Client: What is the target, and where does the binder sit?

Consultant: It is an ACT domain-containing protein from Azotobacter chroococcum, possibly just one domain of it. The site is mostly helical, with adjoining loops, and mixes charged and hydrophobic side chains.

Client: The target sequence is: MRIKILCQNRVGLLRDILDLLLESGVDVVRGEVGGEQGEAIYLACPDLVDQQLQALMPRLKGIGGVSEVEPLPGERRCGDADALPGGFSLDGSLGEIVGRFEKAVLQRLLGEYPSSRLLARRLGVSHTTIANKLRQHGLGRE

The starting antibody Fv is: VH: QVQLQQPGSELVRPGASVKLSCKASGYGFGIFLEHWVKQRPGQGLEWIGNIKSKKGRTNYNEKFKRKATLTVDTSSNTAYMELSSLTSEDSAVYFCTVIVMEYWGQGTSVTVSS VL: DVVMTQTPLSLPVSLGDQASISCRSSQSLDDEDYPPKVHWYLQKPGQSPKLLIYKVSIRISGVPDRFSGSGSGTDFTLKISRVEAEDLGVYFCSQSDIRGATFGGGTKLEIK

Consultant: I number sequentially along each chain, using H: for heavy, L: for light and no prefix for target residues. Every structure and binding outcome here is a computed prediction, not a measurement.

Client: What does the first round, H:G28D + H:I99H + L:Y34R, do?

Consultant: It is disfavored by the calculation, with no reliable pose. In the starting design, the H:Gly28 backbone hydrogen-bonds to Gln51 and H:Ile99 grazes the target. L:Tyr34 rests against Gly12, Arg15 and Val98 and hydrogen-bonds to the target's Glu102. An arginine there might repel Arg15, but the edits cannot be judged separately.

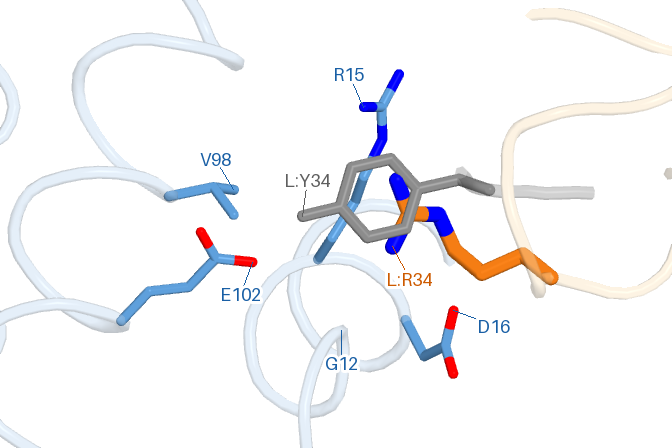
L:Y34R is shown near Gly12, Arg15, Asp16, Val98 and Glu102, with the old side chain gray, the new one orange and target residues blue. In every panel, a dashed line is a polar contact in that particular model; the text counts only contacts that most of the models share.

Client: And H:G28H + L:I98H?

Consultant: Predicted affinity is lower, and the placement is uncertain. Histidine adds bulk where H:Gly28 approaches Gln51, and puts a polar ring where L:Ile98 lies against Leu22 and Glu23. Either could spoil the fit.

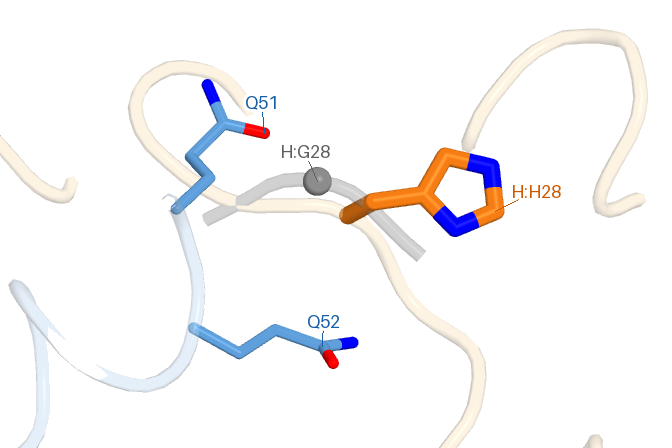
H:G28H is shown with Gln51 and Gln52.

Client: What about H:Y27W + H:I99V?

Consultant: Computed binding goes down, with no dependable pose. H:Tyr27 only brushes Gln51 and Ala55, and H:Ile99 only brushes Ser24, Ala55, Leu56 and Arg59. Such light contacts do not explain the loss.

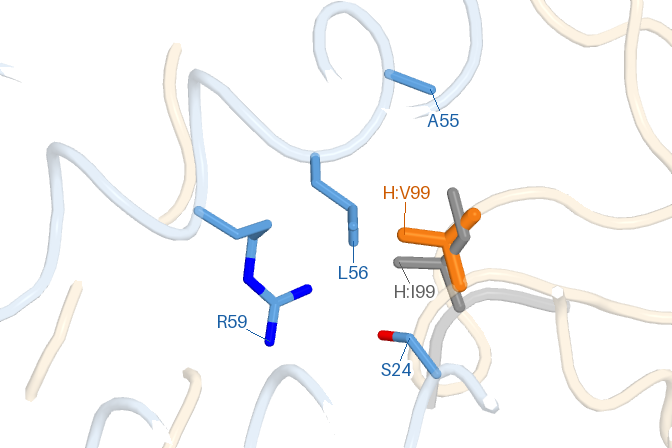
H:I99V is shown among Ser24, Ala55, Leu56 and Arg59.

Client: How does H:F29Y + L:K55I fare?

Consultant: The pair is predicted to be damaging, and the complex is poorly defined. H:Phe29 hardly reaches Gln52, whereas L:Lys55 in CDR-L2 forms salt bridges with Asp16 and Asp19. A hydrophobic side chain facing those acids is a plausible cause, though it is not tested alone.

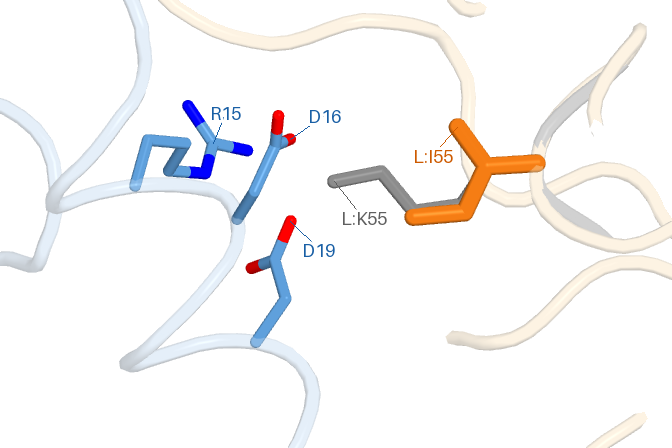
L:K55I is shown near Arg15, Asp16 and Asp19, with the variant laid onto the earlier design's pose.

Client: And L:D31I + L:K55N?

Consultant: Computed binding is about unchanged. L:Ile31 gives up the aspartate's salt bridge to Arg15, while L:Asn55 replaces the lysine's bridges with a hydrogen bond to Asp19. L:Tyr34 loses contacts, but H:Val2 and H:Ile99 gain packing on Ala55. A polar group may therefore suffice at L:55. The starting design remains the current lead.

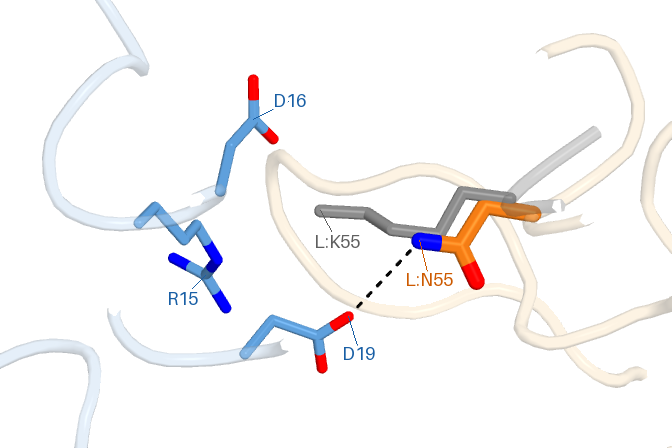
L:K55N is shown with Arg15, Asp16 and Asp19.

Client: What happens with H:I31V + H:L33Y, in CDR-H1?

Consultant: Predicted affinity is higher, and both edits enter the current lead. The shorter H:Val31 keeps Asp47 and Gln52 but loses Leu48. Like the leucine, H:Tyr33 packs against Ser24 and Gly25 and shares a backbone hydrogen bond with Ser24. H:Ile99 gains packing on Ala55, suggesting better seating, though neither edit can take sole credit.

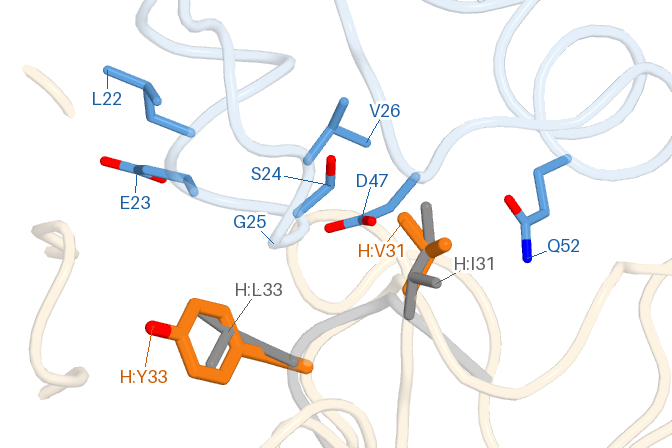
H:I31V + H:L33Y is shown with the Leu22 to Val26 stretch, Asp47 and Gln52.

Client: How about H:Y33M + L:K37Y?

Consultant: This is strongly disfavored, and no convincing pose emerges. Methionine removes the ring beside Ser24 and Gly25, although leucine also fits there. L:Lys37 bridges Asp19 and Glu23, which neutral tyrosine cannot do, so I suspect that edit more.

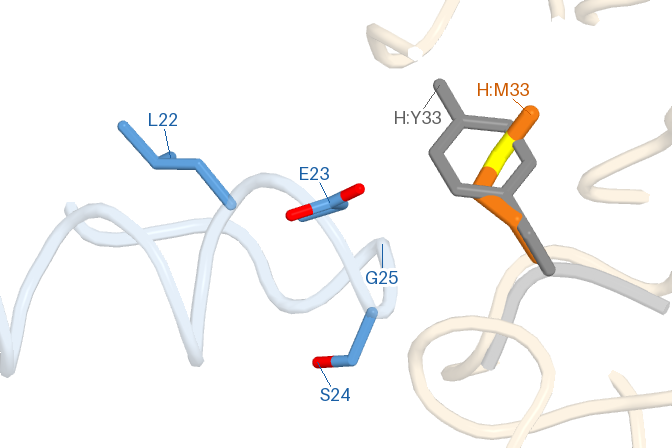
H:Y33M is shown beside Leu22, Glu23, Ser24 and Gly25.

Client: And H:V100S + L:K37R + L:I60L?

Consultant: These are predicted to be tolerated, without displacing the current lead. H:Ser100 loses the valine's packing on Leu20 but hydrogen-bonds to Ser24. L:Arg37 keeps the Asp19 bridge, drops the one to Glu23 and sits near the like-charged Arg15. L:Leu60 loses touch with Arg59. Retaining a positive charge at L:37 may be what matters.

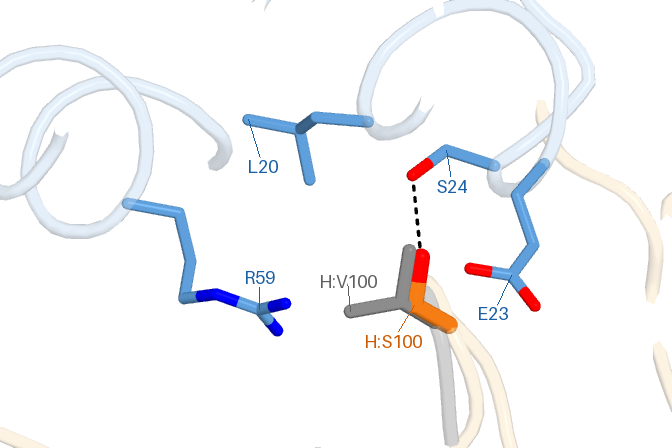
H:V100S is shown with Leu20, Glu23, Ser24 and Arg59.

Client: What does L:I60W + L:S96H + L:D97R give?

Consultant: Predicted affinity holds roughly level, so the current lead stays. L:Trp60 lies against Arg59 as isoleucine does, and L:Arg97 makes no lasting contact. L:His96 preserves the serine's hydrogen bond to Glu23 and adds packing, but L:Lys37 loses its bridge to that acid, perhaps offsetting the gain.

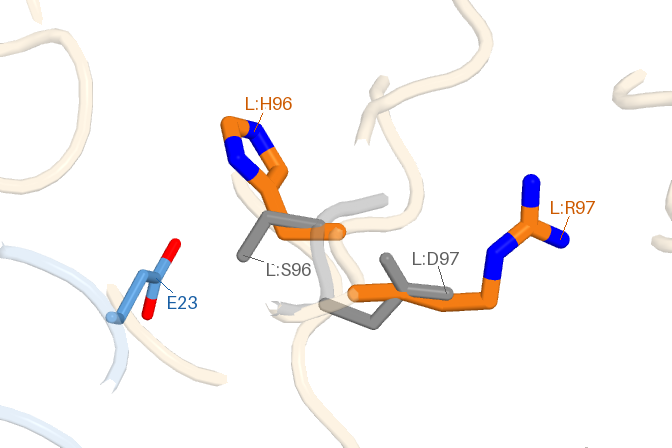
L:S96H + L:D97R is shown with Glu23.

Client: And H:G28S + H:Y103S + L:S61P?

Consultant: The calculation shows no real preference, and the edits are left behind. H:Ser28 keeps the glycine's backbone bond to Gln52 and adds hydrogen bonds to Gln51. The other positions are peripheral before and after. Serine may fit where aspartate and histidine do not, though each comes with other edits.

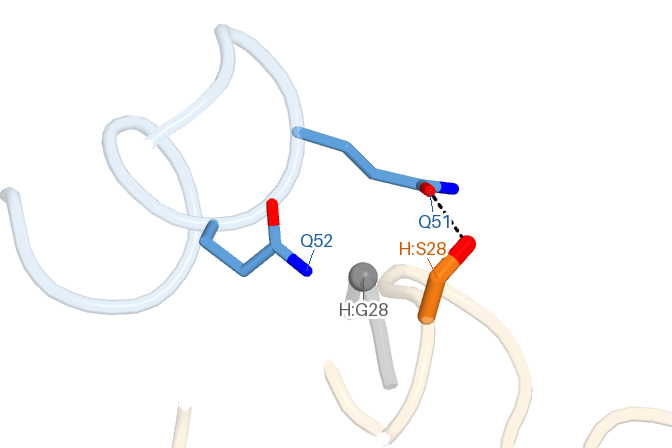
H:G28S is shown beside Gln51 and Gln52.

Client: What about H:F29T + H:V100A?

Consultant: Computed binding goes up sharply, making this the current lead. H:Thr29 loses the phenylalanine's faint contact with Gln52, and H:Ala100 only skims Leu20, Glu23 and Ser24, where valine packs. Meanwhile H:Ile99 gains Leu56, and H:Lys52 switches its salt bridge from Asp27 to Asp47. Less bulk may let the loops settle better, but the small serine at H:100 brings no gain in its combination, and neither edit is isolated.

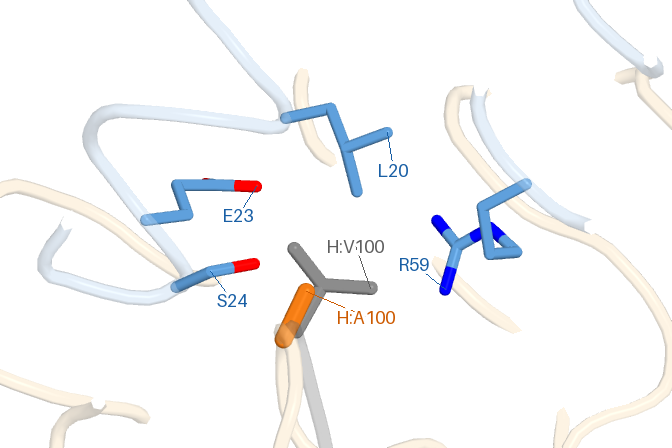
H:V100A is shown among Leu20, Glu23, Ser24 and Arg59.

Client: And H:K54N + L:D33N + L:I58T?

Consultant: The set is computed to be favorable and joins the current lead. H:Asn54 retreats from the lysine's packing on Asp47, L:Asn33 gives up the salt bridge to Lys133, and L:58 has no steady contact either way. H:Lys52 regains packing on Gly25, but the contacts do not really explain the improvement.

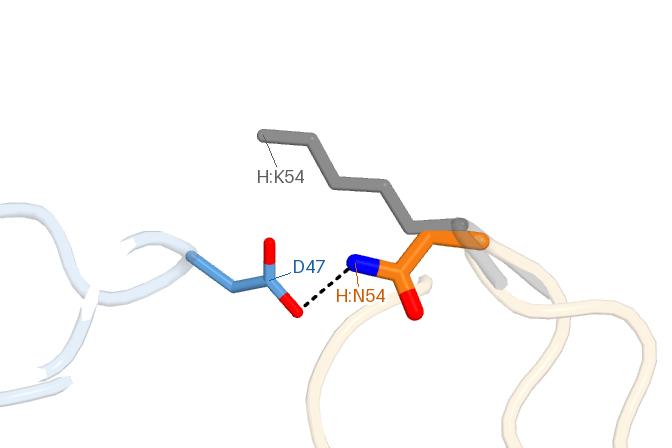
H:K54N is shown next to Asp47.

Client: How does H:G26L + H:F32G + L:D31E do?

Consultant: Predicted affinity is far lower, with no trustworthy pose. H:Gly26 is marginal to the interface, and glutamate keeps the charge that L:Asp31 offers Arg15. H:Phe32, however, nestles among Ser24, Val26, Gln52, Ala55 and Leu56. Glycine would leave that largely hydrophobic patch unfilled, the likeliest cause.

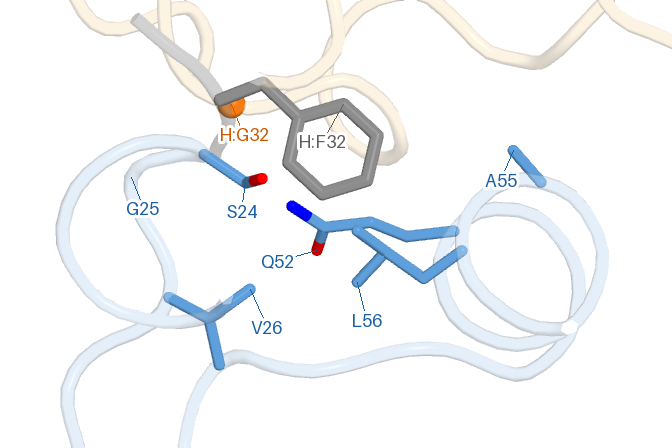
H:F32G is shown with Ser24, Gly25, Val26, Gln52, Ala55 and Leu56.

Client: And L:D31N + L:Y54D?

Consultant: The pair is computed to be unfavorable. L:Asn31 loses the Arg15 bridge. The framework residue L:Tyr54 hydrogen-bonds to Glu23 and packs against Arg59, and aspartate trades both for a salt bridge to Arg59. Since losing the Arg15 bridge is tolerated in an earlier round, the missing tyrosine may matter more.

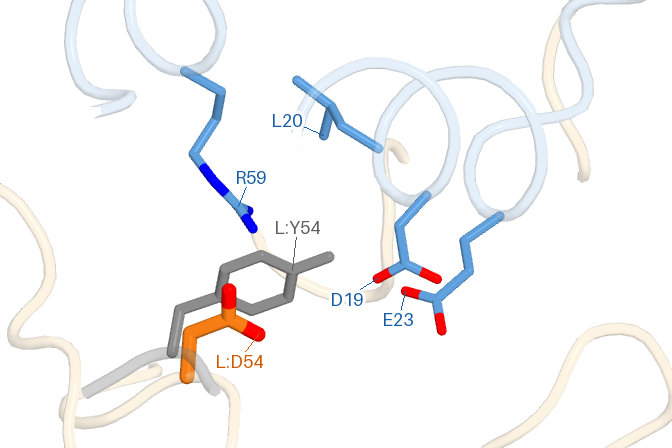
L:Y54D is shown near Asp19, Leu20, Glu23 and Arg59.

Client: What about H:K55E + H:R57H + L:D97Y?

Consultant: Computed binding goes down steeply. In CDR-H2, H:Lys55 bridges Asp47 and H:Arg57 bridges Asp27, and neither replacement holds a contact. H:Lys52 swaps Asp47 for Asp27, and L:Tyr97 stays clear of the target. Stripping positive charge and adding an acid beside these aspartates probably explains the drop.

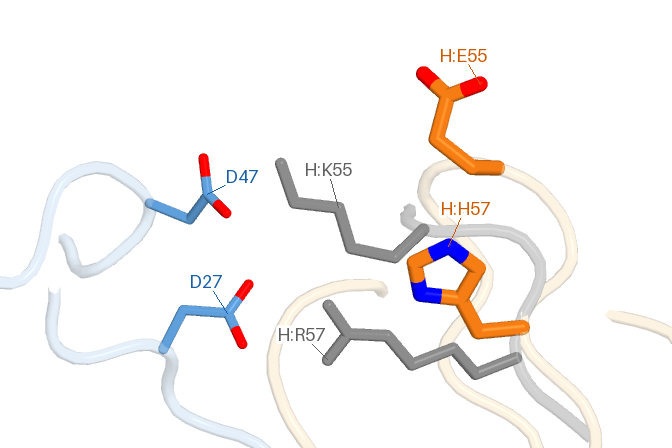
H:K55E + H:R57H is shown with Asp27 and Asp47.

Client: Which design comes out best overall?

Consultant: The one carrying H:F29T + H:I31V + H:L33Y + H:K54N + H:V100A + L:D33N + L:I58T. Its predicted affinity is far higher than the start's, and its interface is modelled with confidence.

Its sequence is: VH: QVQLQQPGSELVRPGASVKLSCKASGYGTGVFYEHWVKQRPGQGLEWIGNIKSNKGRTNYNEKFKRKATLTVDTSSNTAYMELSSLTSEDSAVYFCTVIAMEYWGQGTSVTVSS VL: DVVMTQTPLSLPVSLGDQASISCRSSQSLDDENYPPKVHWYLQKPGQSPKLLIYKVSTRISGVPDRFSGSGSGTDFTLKISRVEAEDLGVYFCSQSDIRGATFGGGTKLEIK

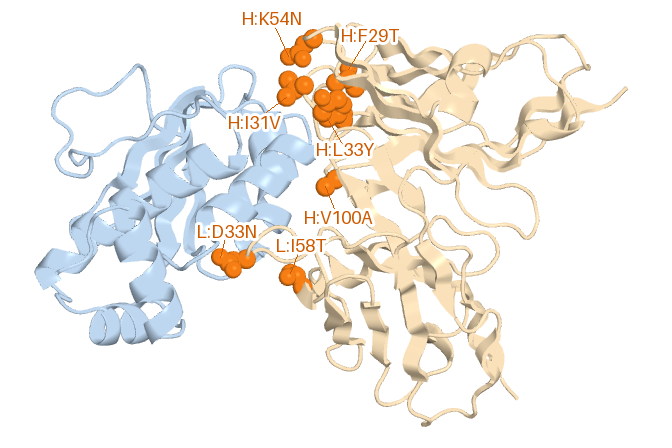
The whole final complex is shown with the target pale blue, the binder pale orange and side chains that differ from the start as orange spheres.

Client: So what does this target want from a binder?

Consultant: The predictions favor a hydrophobic center flanked by matching charges. H:Phe32 and H:Ile99 cover Ala55 and Leu56, H:Tyr33 holds Ser24 through its backbone, and L:Ile98 lies against Leu22. Positive side chains at H:52, H:55 and H:57 meet Asp27 and Asp47, while L:Lys37 and a lysine or polar residue at L:55 face the acidic helix bearing Asp16, Asp19 and Glu23. Tyrosines at L:34 and L:54 pack against Arg15 and Arg59 respectively, and H:Glu102 pairs with Arg59.

Modest side chains at H:28, H:29, H:31 and H:100 appear to suit the fit, while the bridges to Arg15 and Lys133 look dispensable. With the caution that every edit comes in a combination, the predictions argue against removing the H:32 ring or those light-chain tyrosines, crowding H:28, and placing acidic or hydrophobic residues where basic ones meet the target's acids.